The target is uridine phosphorylase 1-like, from Hexacorallia.

Target sequence: MSDEEEKQTIQFVKNPHLSSLEDDVLFHIGIKAKDGLKEPFGDVKFVCMGGSTDRIRQFAKFLQNELSDYLENEDKKEPKNLSNTDRYAVYKVGPALVINHGIGIPSLMVIMHETLKLLYHADAKDVTFFRIGTSGGLGLTPGTVVLTKSSMNALLEPYHEQIILGEVVKFPATLDDDLRKQLIECGKDTGIPMAEGHTMCTNDFYEGQGRLDGAFCDYTLEDKLIFLDKVHKAGVRNIEMESVCFAAMCNRAGVKAAILCVTLLDRLKGDQVHLKPEDHEDFQARPPKIVAGYIKKYLEEQAKSSSFLRNGNKRAKANM

Starting minibinder: SDDENDPNLSFLERVRALMRKRGRALGLEGKSSDEVWLALTPEERQATLDAIAEIMRASSEKEL

Backbone model:
């Protein structure tokens, strides 16, 4: 293995100061590097991030059922929360981590740093990241899953701004185009309506997205419509609160990433989320179903590669 | 033109034409779009938003 290939496989972090730590304590999930992370997490190939602890618990159970033919007996046990704190949950289902990020960029950044450090200490390789979420659509039927082409900040710029040591720093928020196309292919047979589009990421659910129904509003319906027309003309098809940071951190970490957010409403038709409970549950399950199909296809392809020798043994046994 | 369905009007021009039509129906001729909007019933507001969404769909060349 070349030095270039070895460097590529271990690059989740870019920080020379990590070697100065006696132990790396992942405070917000309560996991310590000194406890030995390679055995429990070294086989991780996928990170799936959703908003709430309850949603990702449900997804972990769903994913276990969908992948059951490809899991070892130990991986078929009831998924348990590996986090030792109550703000973030961590589940492992075979090669997949399923983690919540809460609402907004600050909550996401906390768990992204700790997840990337976890994978680094685990010596995981070739990991793909997914954000599976909800959003407000622009001219889309509610229940449509948007596959994000580019993630943009609220100024429609394709980067994430942070203030670091008192200075503004901009990070490109690029996503993997080939991964997006593969996810669309995996979703074709599900009956789930899909769209491709840009995703605008905002710091606020209300005024930051042009809603008229927040605690404060100093603009008019016409101001909202001018804004949403500009956003739509820029190629944006949904609005949410994490994507630009998620994309930028994945880019910095050198990992492939995709964003799949289902629309809960059309923002041109109102600001309130008015869904029957069964529709809300159905819609929220749609991005997870597409990602589960992608992971299942990966495991099927792995089984085909290893079954070449086993098919030879099966044929000999059957002839006996 | 004061026709929200006129294909030669921009999105905003069509929305303003629609709101003037709604205002005339309420006896609010010459009032701003916001004044007309605030005078609509909840049912009329939803119907107006549905019409606005259709205007945006029809005005966008990128969607067709």
């Amino acid at each position: 293995m070349s030095d270039e290939e070895e460097k590529q496989t271990i690059q989740f972090v870019k920080n020379p100061h990590l070697s100065s730590l006696e132990d790396d304590v992942l405070f917000h999930i309560g996991i310590k590097a000194k406890d030995g992370l390679k055995e429990p997490f070294g086989d991780v190939k996928f990170v799936c991030m959703g908003g709430s602890t309850d949603r990702i618990r449900q997804f972990a159970k769903f994913l276990q059922n969908e992948l059951s033919d490809y899991l070892e007996n130990e991986d078929k046990k009831e998924p348990k929360n590996l986090s030792n704190t109550d703000r973030y949950a961590v589940y492992k289902v075979g090669p997949a981590l399923v983690i919540n990020h809460g609402i907004g960029i600050p909550s996401l950044m906390v768990i992204m740093h700790e997840t990337l450090k976890l994978l680094y200490h685990a010596d995981a390789k070739d990991v793909t990241f997914f954000r599976i979420g909800t959003s407000g659509g622009l001219g889309l039927t509610p229940g449509t899953v948007v596959l994000t082409k580019s993630s943009m900040n609220a100024l429609l710029e394709p980067y994430h701004e942070q203030i670091i040591l008192g200075e503004v720093v901009k990070f490109p928020a690029t996503l993997d185009d080939d991964l997006r196309k593969q996810l669309i292919e995996c979703g074709k047979d599900t009956g789930i309506p899909m769209a491709e589009g840009h995703t605008m990421c905002t710091n606020d659910f209300y005024e930051g997205q042009g809603r008229l129904d927040g605690a404060f509003c100093d603009y008019t319906l016409e101001d909202k419509l001018i804004f949403l027309d500009k956003v739509h003309k820029a190629g944006v098809r949904n609005i949410e609160m994490e994507s630009v940071c998620f994309a930028a951190m994945c880019n910095r970490a050198g990992v492939k990433a995709a964003i799949l957010c289902v629309t809960l409403l059309d923002r041109l038709k109102g600001d309130q989320v008015h869904l029957k409970p069964e529709d809300h549950e159905d819609f929220q399950a749609r991005p997870p179903k597409i990602v589960a199909g992608y992971i299942k296809k990966y495991l099927e392809e792995q089984a085909k590669s290893s079954s070449f020798l086993r098919n030879g043994n099966k044929r000999a046994k059957a002839n006996m | 033109s004061d026709d929200e369905n006129d294909p030669n009007l921009s999105f905003l021009e069509r929305v303003r034409a629609l709101m003037r039509k709604r205002g005339r129906a309420l006896g609010l001729e010459g009032k701003s779009s916001d004044e007309v909007w605030l005078a609509l019933t909840p049912e009329e507001r939803q119907a107006t938003l549905d019409a606005i969404a259709e205007i945006m769909r029809a005005s966008s060349e990128k969607e067709l």

Every structure and binding effect here is a computational prediction, with no experimental measurement behind it.

## L12H and S60T

The binder's Leu12 rests on target Glu222 and Ile226, while its Ser60 grazes target His232. Do L12H and S60T leave predicted binding intact?

No, they impair it, and the starting design remains the current lead. The mutant has no reliable pose to inspect, but polar histidine may be a poor partner for greasy Ile226.

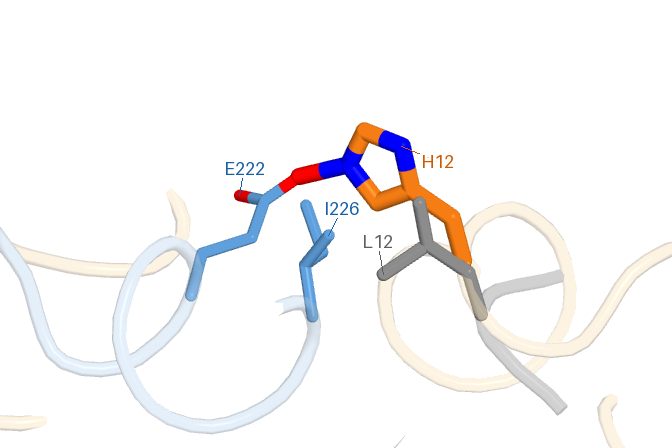
L12H beside target Glu222 and Ile226, with the old side chain gray, the new one orange and target residues blue. Throughout, dashed lines are the polar contacts of just the one model drawn; only those that persist from model to model count as bonds in the text.

## F11L and V15Y

Binder Phe11 lies against target Leu225 and Asp229, and binder Val15 just reaches Leu225. Is the predicted effect of F11L with V15Y enhancing, neutral or detrimental?

Enhancing, so this mutant becomes the current lead. Leu11 keeps the Asp229 contact, while Tyr15 spreads across target Leu221, Glu222 and Leu225. The ring probably covers helix surface that valine cannot reach, though either swap could be responsible.

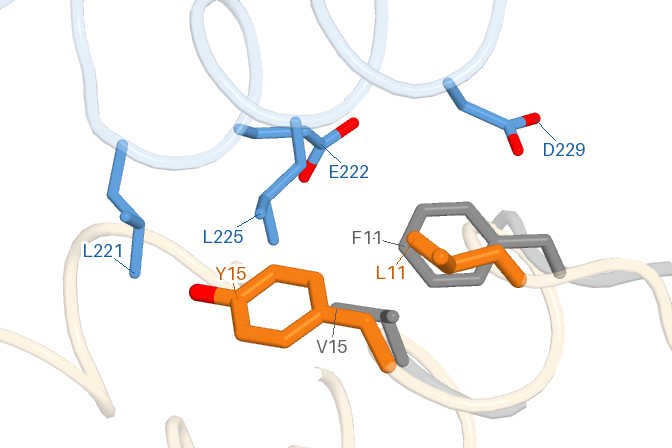
F11L and V15Y with target Leu221, Glu222, Leu225 and Asp229.

## L49A and E63W

Binder Leu49 touches target Leu221 and Lys269, and binder Glu63 forms a salt bridge with target Arg237. Where does the L49A/E63W mutant rank in predicted binding?

About level with the current lead, which stays. Ala49 still meets Lys269, while Trp63 only brushes target Met194, Ala195 and Arg237. Neither the leucine's bulk nor the salt bridge appears essential.

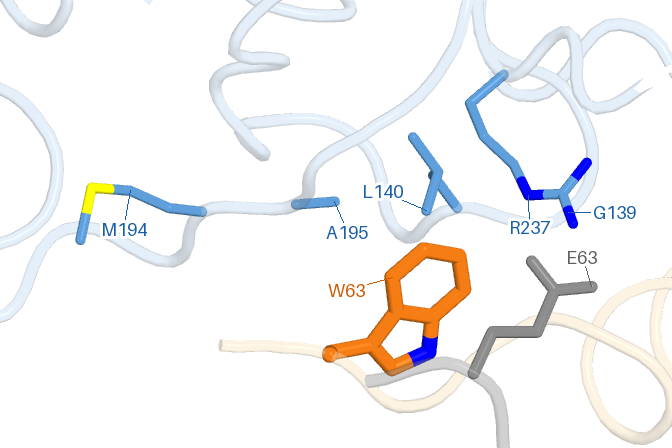
E63W near target Met194, Ala195 and Arg237, with the old binder laid onto the new pose.

## L11K and S60A

Binder Leu11 sits against target Asp229, and binder Ser60 hydrogen-bonds to target His232 and the Gly139 backbone. Does modelled binding survive L11K and S60A?

No, it falls sharply, and no dependable pose emerges. Alanine cannot make those side-chain hydrogen bonds, and lysine puts a charge where a hydrophobic residue sat. Either could explain the drop.

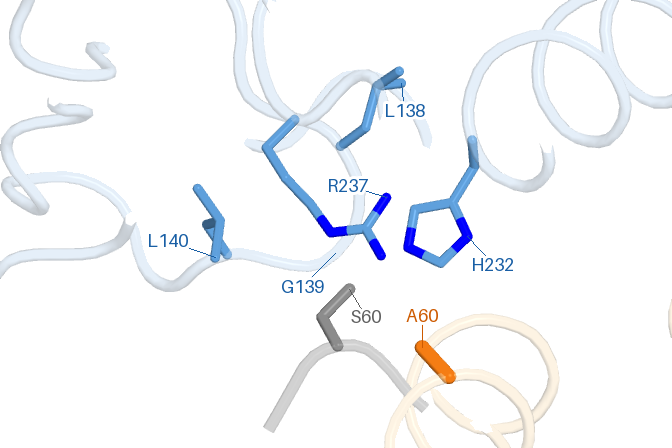
S60A near target Gly139 and His232, with the mutant laid onto the earlier design's pose.

## D34Q and L64I

Binder Asp34 hydrogen-bonds to target Thr220 but sits near the like-charged Glu222. The binder's terminal Leu64 touches target Ala195. What do D34Q and L64I do to computed affinity?

They enhance it, and both carry forward. Gln34 still touches Thr220, trading the hydrogen bond for likely relief from repulsion. Ile64 nestles against target Ile184, Met194, Ala195 and Glu196, with a backbone-to-backbone hydrogen bond to Met194. Both changes could help.

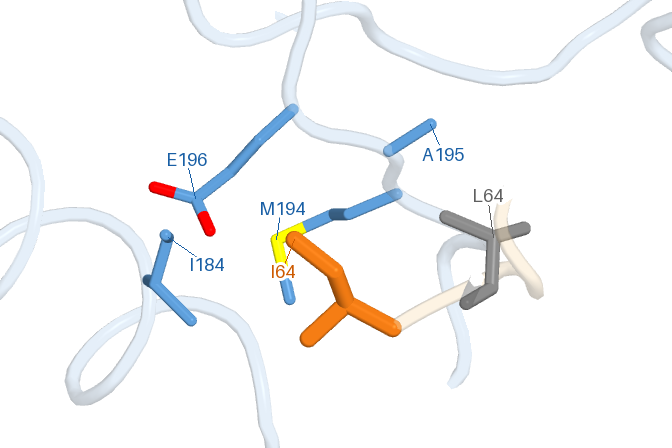
L64I with target Ile184, Met194, Ala195 and Glu196, with the old binder laid onto the new pose.

## S10G and M56L

Binder Ser10 has no lasting target contact, whereas binder Met56 reaches target Leu138, Gly139, His232 and Leu268. How does S10G/M56L rank against the current lead?

Far below it in predicted binding. Gly10 makes no steady contact either, and Leu56 keeps His232 and Leu268 but loses Leu138 and Gly139. Branched leucine may lack the reach of flexible methionine, though glycine could also loosen the binder's loop.

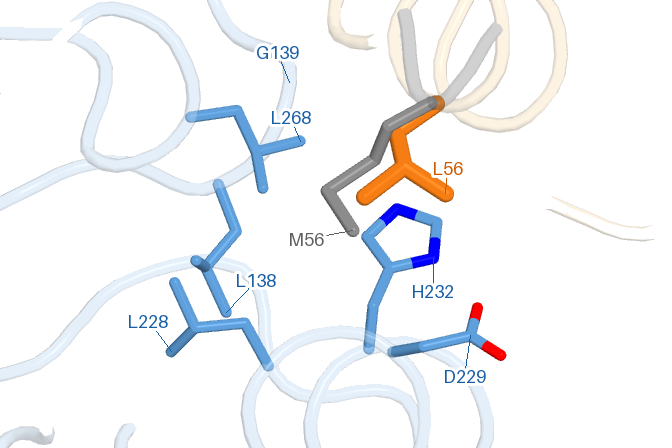
M56L among target Leu138, Gly139, His232 and Leu268.

## Y15R and L49V

Binder Tyr15 covers target Leu221, Glu222 and Leu225, and binder Leu49 meets Leu221 and Lys269. Is binding expected to hold with Y15R and L49V?

No, it weakens greatly, leaving no trustworthy pose. Since alanine is tolerated at position 49 in an earlier mutant, suspicion falls on placing charged arginine over the target's leucines. Valine's poor fit in helices may contribute.

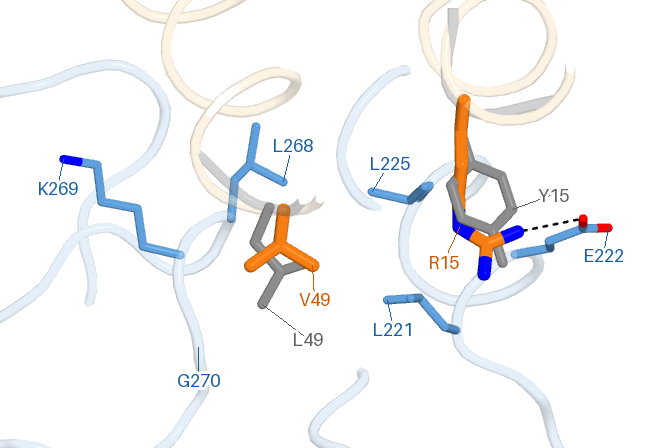
Y15R and L49V with target Leu221, Glu222, Leu225 and Lys269.

## R16L and E61R

Binder Arg16 forms a salt bridge with target Glu222, while binder Glu61 has no steady partner on the target. Do R16L and E61R raise, preserve or lower predicted affinity?

They raise it, making this mutant the current lead. Leu16 hardly touches Glu222, and Arg61 finds no partner. Elsewhere, binder Ser33 now hydrogen-bonds to Glu222, and the backbone of binder Leu11 to target Asp229. A subtle reseating may help, but the swapped residues' own contacts do not explain the gain.

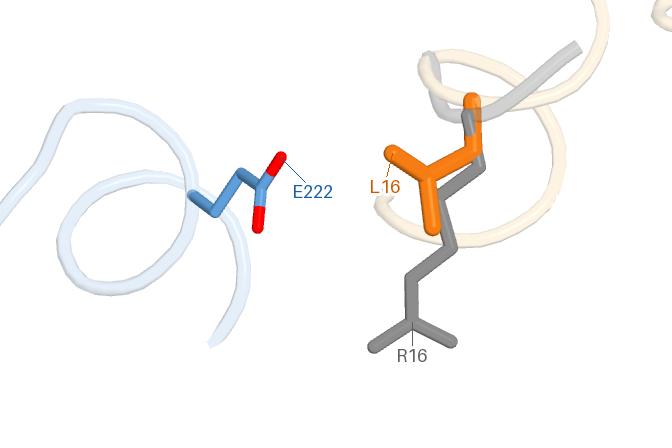
R16L beside target Glu222.

## S10T and L11Q

Binder Ser10 skims target Asp229, which binder Leu11 holds through packing and a backbone hydrogen bond. Where does S10T/L11Q place in modelled binding?

Far beneath the current lead, with no convincing pose. As with lysine, a polar side chain at position 11 accompanies a steep loss. This suggests a need for hydrophobic packing, although neither swap is tested alone.

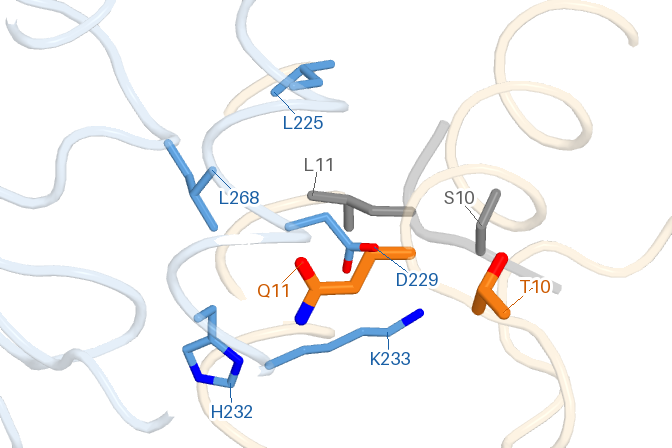
L11Q and S10T near target Leu225, Asp229 and His232.

## M56F and R57H

Binder Met56 spans target Leu138, Gly139, His232 and Leu268. Binder Arg57 leans on Gly139 and forms a salt bridge with target Asp266, close to positive Lys269. Do M56F and R57H preserve predicted binding?

No, they damage it badly. Phe56, like leucine, loses Leu138 and Gly139. His57 touches target Gly139 and Leu140 and hydrogen-bonds to the Gly139 backbone and Asp266, but the salt bridge is gone. Both rings may be poor substitutes for long, flexible chains.

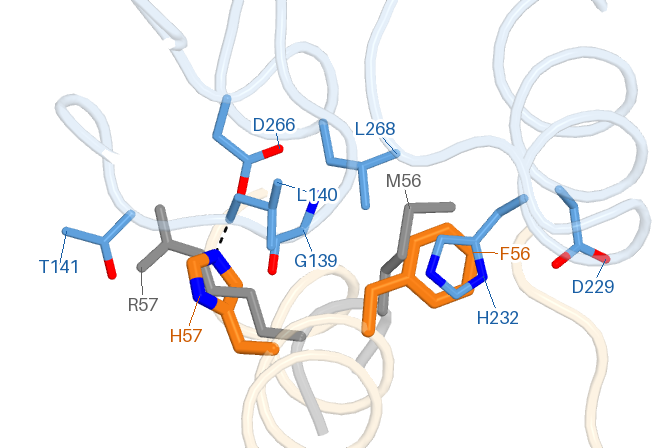
M56F and R57H with target Gly139, Leu140, His232, Asp266 and Leu268.

## D50W and R57H

Binder Asp50 pairs with target Lys269, as binder Arg57 does with target Asp266. Is D50W with R57H predicted to help, hurt or make no difference?

It hurts a great deal. Trp50 still lies against Lys269 and His57 hydrogen-bonds to Asp266, but neither forms a salt bridge. With both His57 mutants faring poorly, arginine's charge and reach look valuable, though the partner swaps may share the blame.

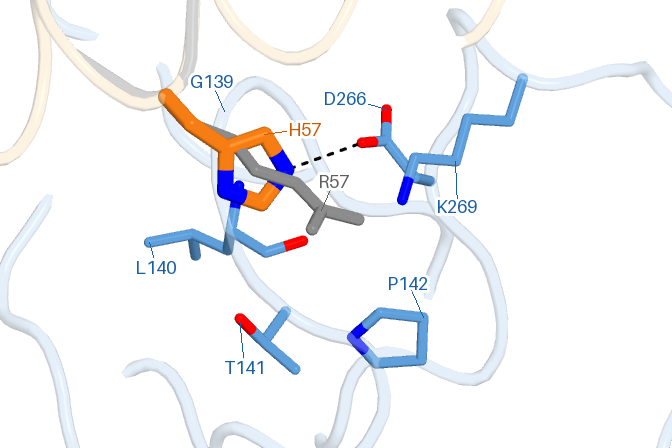
R57H near target Gly139, Leu140, Asp266 and Lys269.

## S59R and S60D

Binder Ser59 lightly touches target His232, and binder Ser60 hydrogen-bonds to His232 and the target's Gly139 backbone. How does S59R/S60D compare in computed binding?

It roughly ties the current lead and is not kept. Arg59 forms a salt bridge with target Asp229 but approaches positive Lys233. Asp60 keeps the His232 bond and pairs with target Arg237. Losing the Gly139 bond and the binder's Asp50 bridge to target Lys269 may offset these gains.

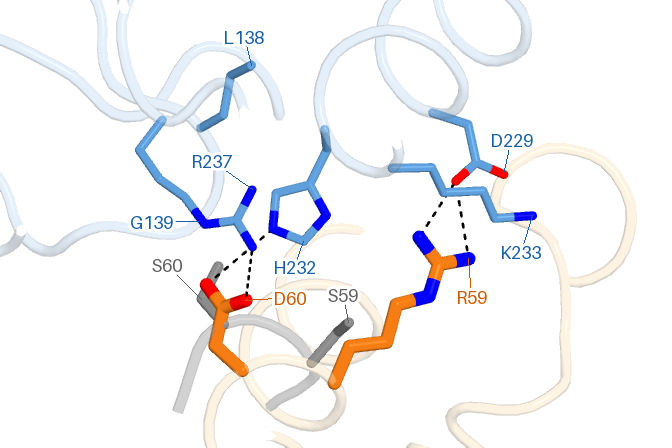
S60D and S59R with target Gly139, Asp229, His232, Lys233 and Arg237.

## L11F and I52T

Binder Leu11 packs against and backbone-bonds to target Asp229, while binder Ile52 grazes target Leu225 and Leu268. Does predicted binding withstand L11F and I52T?

No, it drops steeply. Phe11 touches Leu225 and Asp229 without the backbone bond, and Thr52 meets Leu225. Binder Tyr15 also loses target Leu221, and binder Met56 loses target Gly139. The larger ring may shift the binder, or polar threonine may weaken its packing.

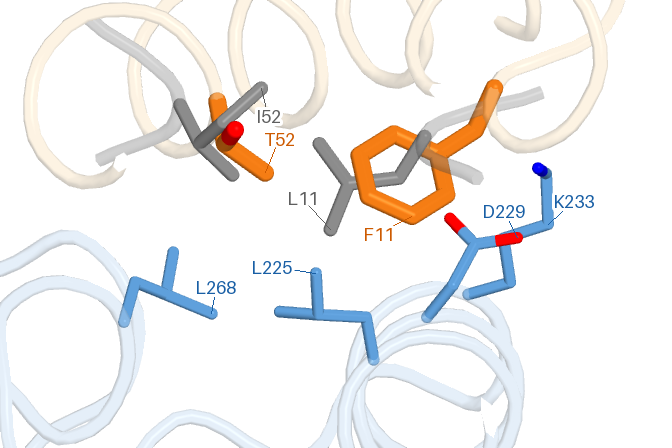
L11F and I52T near target Leu225, Asp229 and Leu268.

## Y15F and M56S

Binder Tyr15 lies along target Leu221, Glu222 and Leu225, and binder Met56 bridges Leu138, Gly139, His232 and Leu268. What effect are Y15F and M56S expected to have on affinity?

A strongly detrimental one, with no credible pose. Phenylalanine removes only a hydroxyl, whereas serine removes most of a hydrophobic side chain, making M56S the likelier cause.

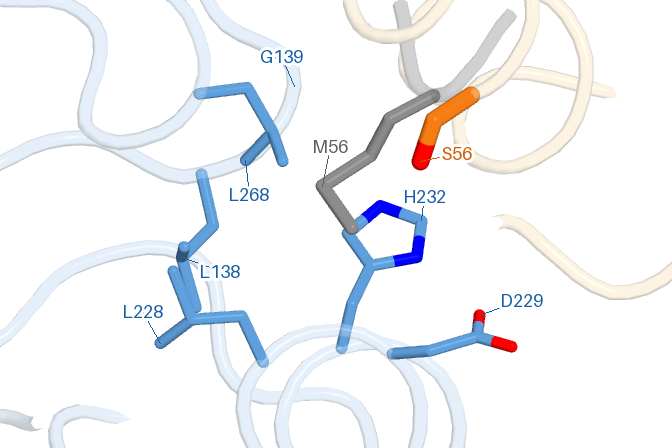
M56S among target Leu138, Gly139, His232 and Leu268, with the mutant laid onto the earlier design's pose.

## A53D and S59D

Binder Ala53 tucks against target Leu268 and Lys269, and binder Ser59 brushes target His232. Where does A53D/S59D stand in predicted binding?

Far below the current lead, and its pose is uncertain. Asp53 would likely push a charge into a snug spot against Leu268, while Asp59 could repel target Asp229.

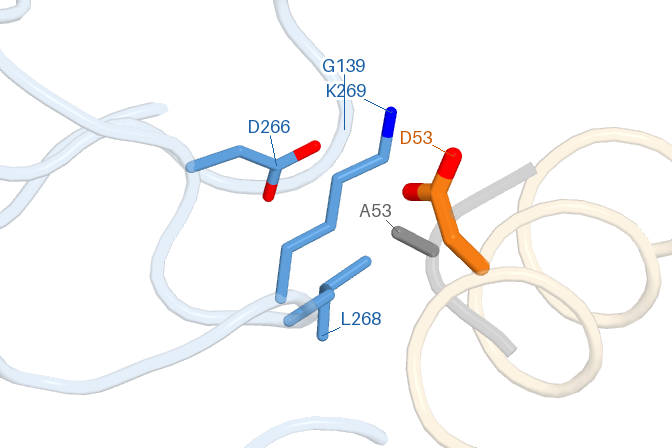
A53D near target Asp266, Leu268 and Lys269.

## What this target wants

The best design carries F11L, V15Y, R16L, D34Q, E61R and L64I. It is predicted to bind far better than the start, with a confidently modelled interface.

Final sequence: SDDENDPNLSLLERYLALMRKRGRALGLEGKSSQEVWLALTPEERQATLDAIAEIMRASSRKEI

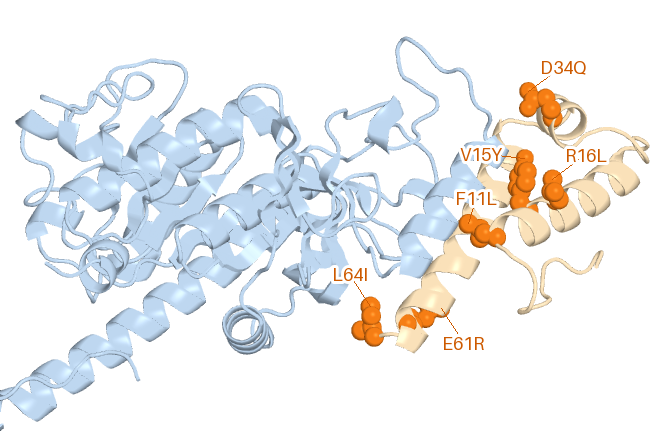
The final complex, with the target pale blue, the binder pale orange and side chains that differ from the start as orange spheres.

Because swaps come in pairs, each position's preference is an inference. Along the target helix from Leu221 to Asp229, the predictions favor hydrophobic cover from the binder: leucines at 11 and 12 and tyrosine at 15, supported by Trp37. Target Glu222 seems well served by a hydrogen bond from binder Ser33, with neutral residues at 16 and 34.

On the binder's third helix, they favor small Ala53 against target Leu268 and flexible Met56 reaching across to Leu138 and Gly139. Around these, binder Arg57 pairs with target Asp266, binder Asp50 with Lys269, and serine or aspartate at 60 hydrogen-bonds to His232. Binder positions 49 and 63 look more forgiving.

The predictions argue against polar or charged side chains at binder positions 11, 12 and 53, phenylalanine at 11, arginine at 15, histidine at 57, and leucine, phenylalanine or serine in place of Met56.